Q: A leucine in a target loop meets several binder side chains at once. What are the two proteins?

A: The target is a hydrogenase maturation protease from a Myxococcales bacterium, possibly just one domain, and its partner is a 94-residue minibinder. All structures and effects here come from computed models, not measurements.

Q: The target sequence is: MSLKIVGLGHVARGDDGVGLRVIEALRVQQLPADVSLLCASDGAALLELLEPESGFVLVDAVADPEHIGRLHILEPAALRVGAGPARRSGTSSHALGVAESLGIALALEQVDARRVKLLGVGIDPARCRSLCTELSPEVRAAIAPASLEAVRIAARLRSH

The starting binder is: MRKKGEEFKFSEQDVLIIKKVIERAFGYKVRTKDAEKVVKALEVLFNEYGYENPQEVIEELIEALKEARNVSSRREKERILEDFVRRMKRRKRR

How do they meet?

A: That leucine, target L96, touches binder D14, I17 and I18 in helix 1 and I58 in helix 3. Nearby, binder V21 and I62 contact target I104, and binder K20 forms a salt bridge with target E48.

Q: Could F8Q+R24V cost the binder some of its grip?

A: Yes, the predicted grip loosens, and no reliable pose emerges. Binder R24 in helix 1 hydrogen-bonds to target Q110 and the backbone of L47 and L50, which valine's side chain cannot do. Loop residue F8 has no stable contact, but neither edit can be singled out.

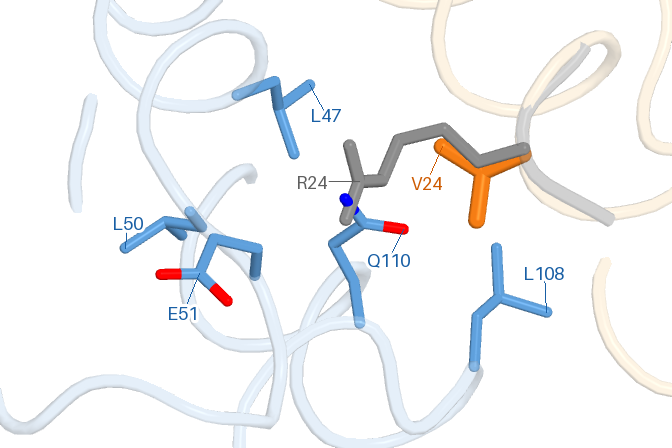
R24V near target L47, L50 and Q110, with the old side chain gray, the new one orange and target residues blue. The close-ups each come from a single predicted structure, whose polar contacts are dashed; a bond that most other predictions lack is treated as absent in the text.

Q: Does the Q55D+K77R variant hold on more tightly?

A: Seemingly not; its modelled grip loosens sharply, leaving the pose uncertain. Binder Q55 in helix 3 grazes target L96 and E100, while K77 in helix 4 has no lasting contact. Aspartate might repel E100, though the edits are not separated.

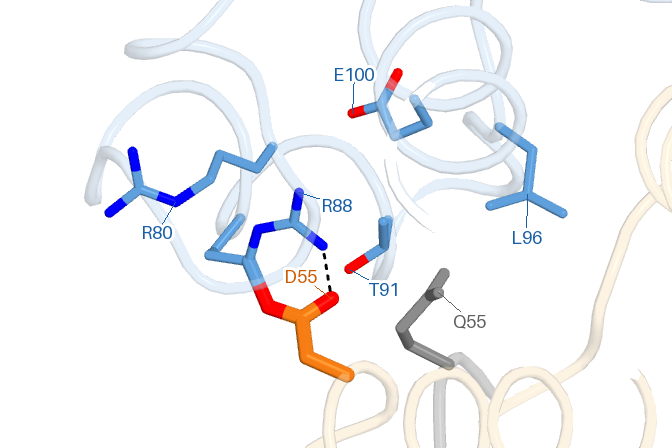
Q55D near target L96 and E100.

Q: Does V21A show enhanced affinity over the starting design?

A: Yes, predicted affinity is greatly enhanced, making this the current lead. Alanine touches target I104 as valine does, and a few contacts elsewhere disappear. The contacts don't explain the gain; perhaps a smaller side chain lets helix 1 sit more comfortably.

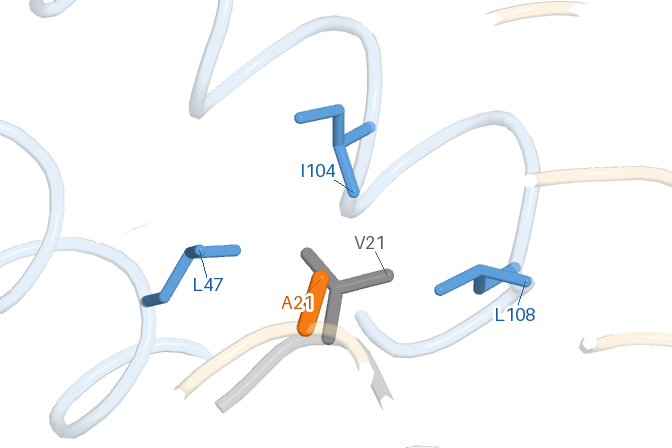
V21A beside target L47, I104 and L108.

Q: Does A21M disrupt association?

A: Yes, modelled association is disrupted. Methionine still touches target I104, but the binder shifts, and its P54 and Q55 lose target A95. This suggests little room at position 21.

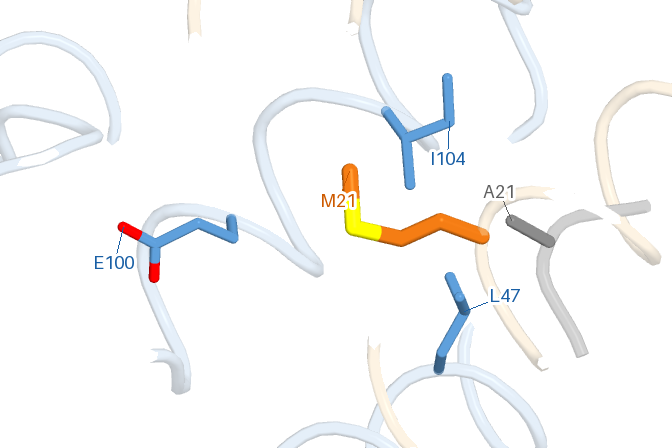
A21M beside target L47, E100 and I104.

Q: Could F8Y cost some grip?

A: Yes, the computed grip loosens greatly, with no dependable pose. In the current lead, binder F8 rests against target A95. Tyrosine's added hydroxyl may be hard to accommodate at this nonpolar contact.

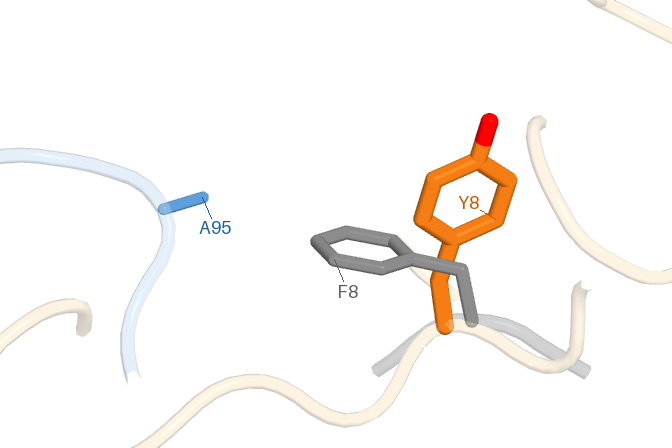
F8Y near target A95, with the variant laid onto the earlier pose.

Q: Does Q55D alone hold on more tightly?

A: Seemingly not; the predicted grip stays similar. Binder Q55 now touches target V81 and hydrogen-bonds to E100 and the A95 backbone. Aspartate instead puts like charges together at E100, and binder R24 loses its bond to target Q110. These changes don't explain the tolerance.

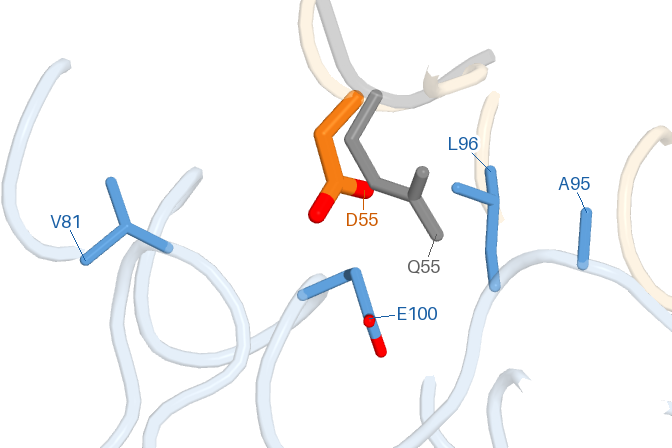
Q55D among target V81, A95, L96 and E100.

Q: Does P54G+R69Y show enhanced affinity over the current lead?

A: No, predicted affinity is comparable. In helix 3, glycine trades proline's contact with target A95 for a brush with G82. Tyrosine keeps arginine's contact with target L108 but not its hydrogen bond to the backbone. The binder shifts, and gains elsewhere may offset losses.

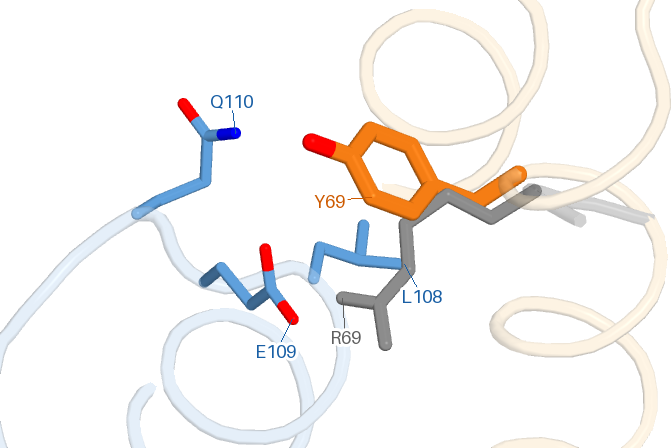
R69Y near target L108, E109 and Q110, with the old binder laid onto the new pose.

Q: Does A21L+R24I disrupt association?

A: Yes, association is severely disrupted in the model, which finds no convincing pose. Leucine may crowd target I104, while isoleucine cannot replace arginine's hydrogen bonds to target E48, L50 and Q110. Either or both could matter.

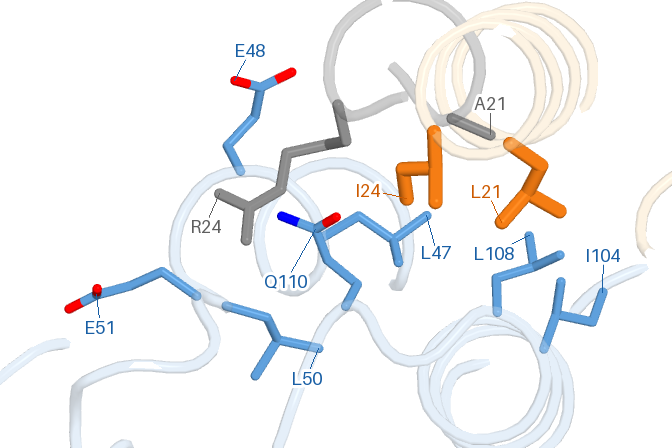
A21L+R24I near target E48, L50, I104 and Q110.

Q: Could F10L cost some grip?

A: Yes, the predicted grip loosens drastically, and the binder's placement becomes unclear. Binder loop residue F10 lies against target A95 and L96. Leucine is also hydrophobic, so the ring's size or flatness probably matters.

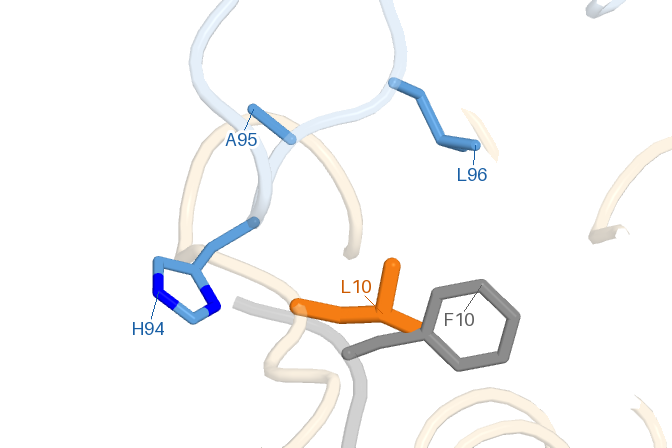
F10L beside target H94, A95 and L96.

Q: Does the R69P variant hold on more tightly?

A: Seemingly not; its computed grip stays similar. Proline gives up arginine's contact and hydrogen bond with target L108, while binder I62 picks up that residue. R69 appears dispensable.

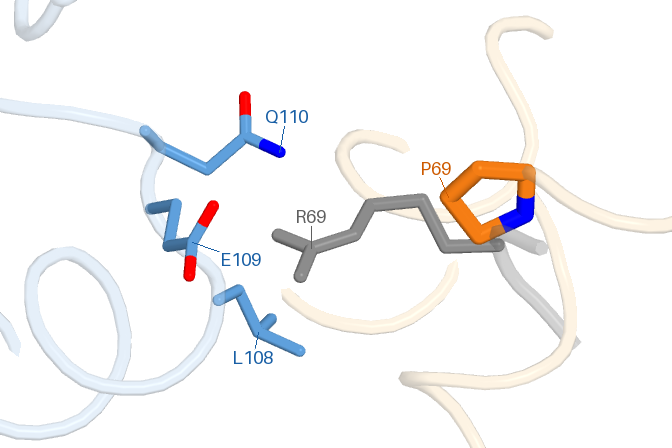
R69P near target L108, E109 and Q110.

Q: Does R24N show enhanced affinity?

A: No, predicted affinity is diminished. Asparagine still hydrogen-bonds to target Q110, but loses the backbone of E48 and L50. A short, polar side chain seems a poor substitute for arginine's reach.

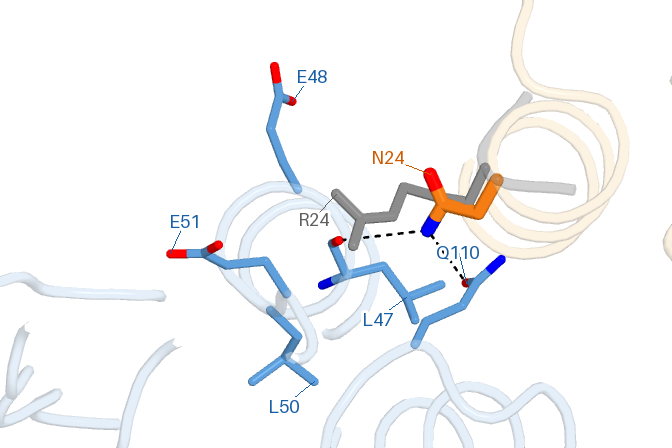
R24N among target E48, L50 and Q110.

Q: Does L16Y disrupt association?

A: Yes, modelled association suffers heavily. Binder L16 in helix 1 only skims target A44, whereas tyrosine presses against it. Contacts appear with target H94 and E109, but binder R24 loses its bond to L50. The ring may nudge the helix unfavorably.

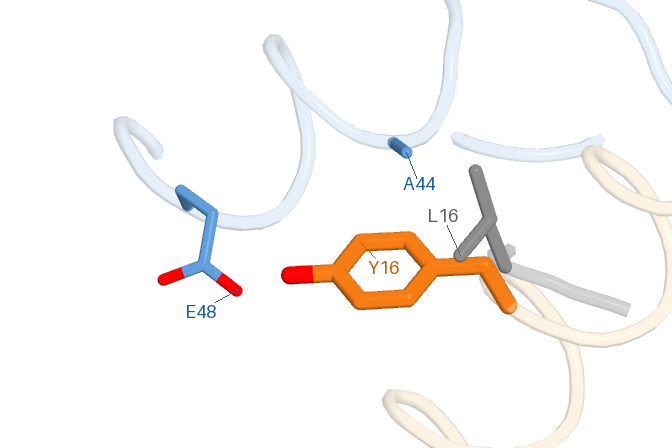
L16Y beside target A44 and E48.

Q: Could I17V cost some grip?

A: No, the predicted grip tightens, and this becomes the current lead. Valine keeps isoleucine's contacts with target G43, A44 and L96. The contacts offer no explanation, but one less carbon may fit better against the target helix.

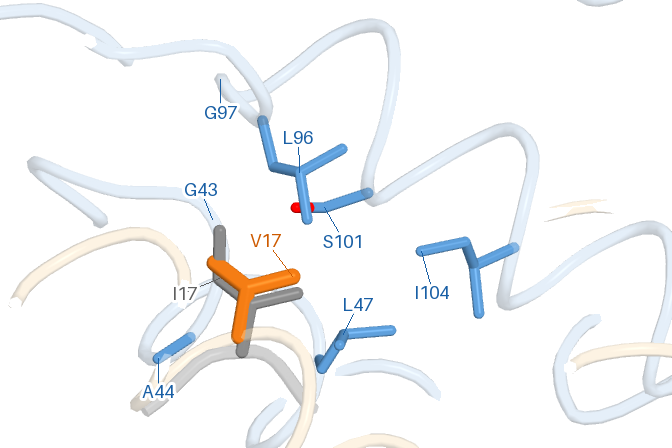
I17V against target G43, A44 and L96.

Q: Does the I58A+L65F variant hold on more tightly?

A: Seemingly not; its modelled grip is much looser, with no trustworthy pose. In helix 3, binder I58 spans target L96 and I104, and L65 touches L108. Alanine could leave a cavity and phenylalanine could crowd, but their effects are entangled.

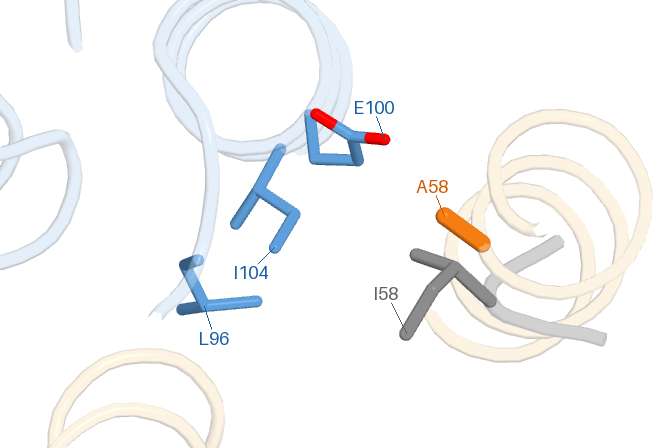
I58A near target L96, E100 and I104.

Q: Does Q13F show enhanced affinity?

A: No, computed affinity is diminished. Both side chains touch target H94 from helix 1, so the contacts leave this unexplained. A polar group may suit the histidine better.

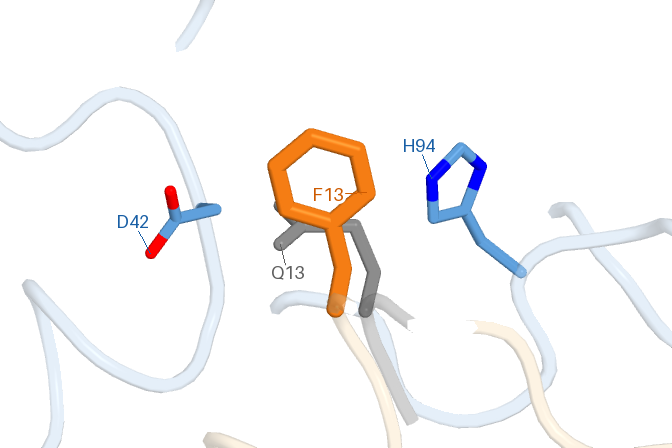
Q13F near target D42 and H94.

Q: Does R24K disrupt association?

A: No, predicted association is essentially unaffected. Lysine, also long and positive, keeps the hydrogen bonds to the backbone of target L47 and L50 and still touches Q110. Binder K20 gains contact with target E48.

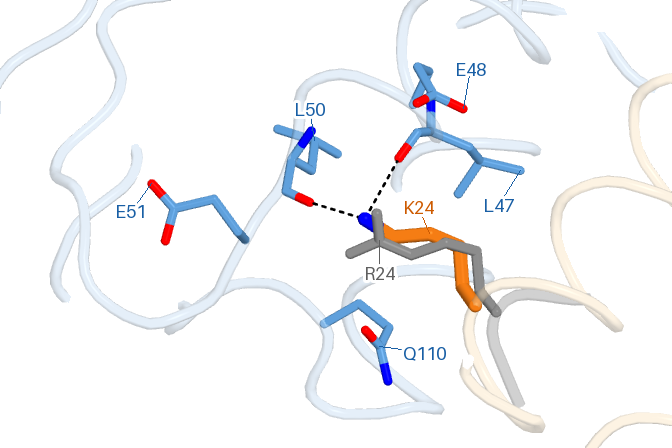
R24K among target L47, L50 and Q110.

Q: Could E7T+R24L cost some grip?

A: No, the modelled grip stays about as before. Binder loop position 7 has no stable contact either way. Leucine loses arginine's hydrogen bonds but nestles against target L47 and Q110, while binder K20, K66 and R69 gain contacts and I62 loses target A107. Nonpolar contact may compensate for the missing bonds.

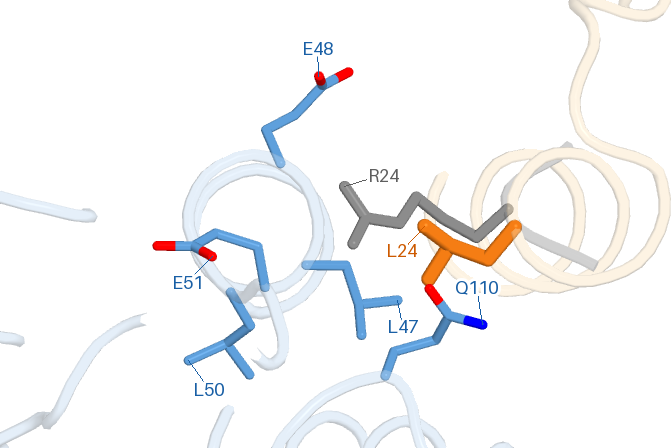
R24L among target L47, L50 and Q110.

Q: Does the A25V+Q55F variant hold on more tightly?

A: Seemingly yes; predicted binding improves, and both edits are kept. In helix 1, alanine only brushes target Q110, whereas valine reaches L108. Phenylalanine gives up glutamine's hydrogen bond to the target A95 backbone, keeps V81 and E100, and adds I104. Binder I62 also gains L108, though R24 stops resting against Q110. Broader hydrophobic coverage probably helps, but neither edit earns the credit alone.

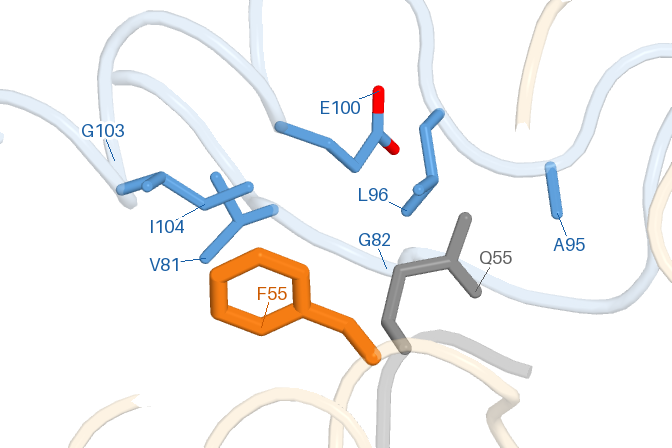
Q55F among target V81, E100 and I104.

Q: Which design comes out best overall?

A: The one carrying I17V+V21A+A25V+Q55F, with a confidently modelled interface and far better predicted binding than the start.

Its sequence is: MRKKGEEFKFSEQDVLVIKKAIERVFGYKVRTKDAEKVVKALEVLFNEYGYENPFEVIEELIEALKEARNVSSRREKERILEDFVRRMKRRKRR

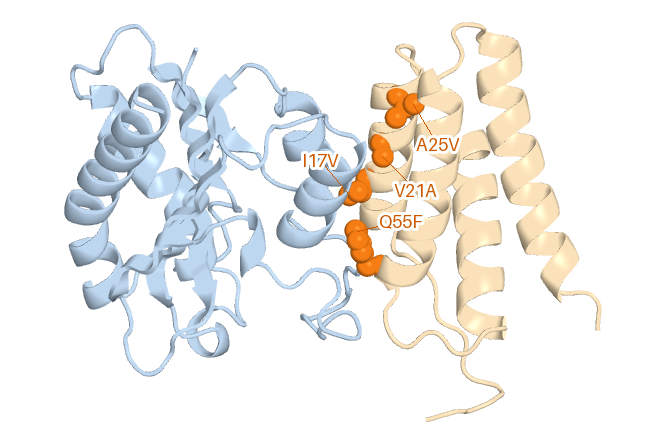
The final complex, with the target pale blue, the binder pale orange and side chains that differ from the start as orange spheres.

Q: What does this target want from a binder?

A: The predictions favor closely fitted hydrophobic side chains over target A95, L96, I104 and L108. On the binder, that means phenylalanines at 8 and 10, a compact valine at 17 and a small alanine at 21. I18, I58, I62 and L65 fill out the surface, and V25 with F55 extends it.

Around the edge, binder Q13 and D14 hydrogen-bond to the target's H94–L96 loop, and K20 pairs with target E48. Position 24 suits arginine or lysine, with leucine tolerated alongside E7T, while position 69 is permissive.

The predictions argue against extra bulk at binder positions 16 and 21, tyrosine at 8, leucine at 10, phenylalanine at 13 and asparagine at 24. They favor fit over simply adding contact.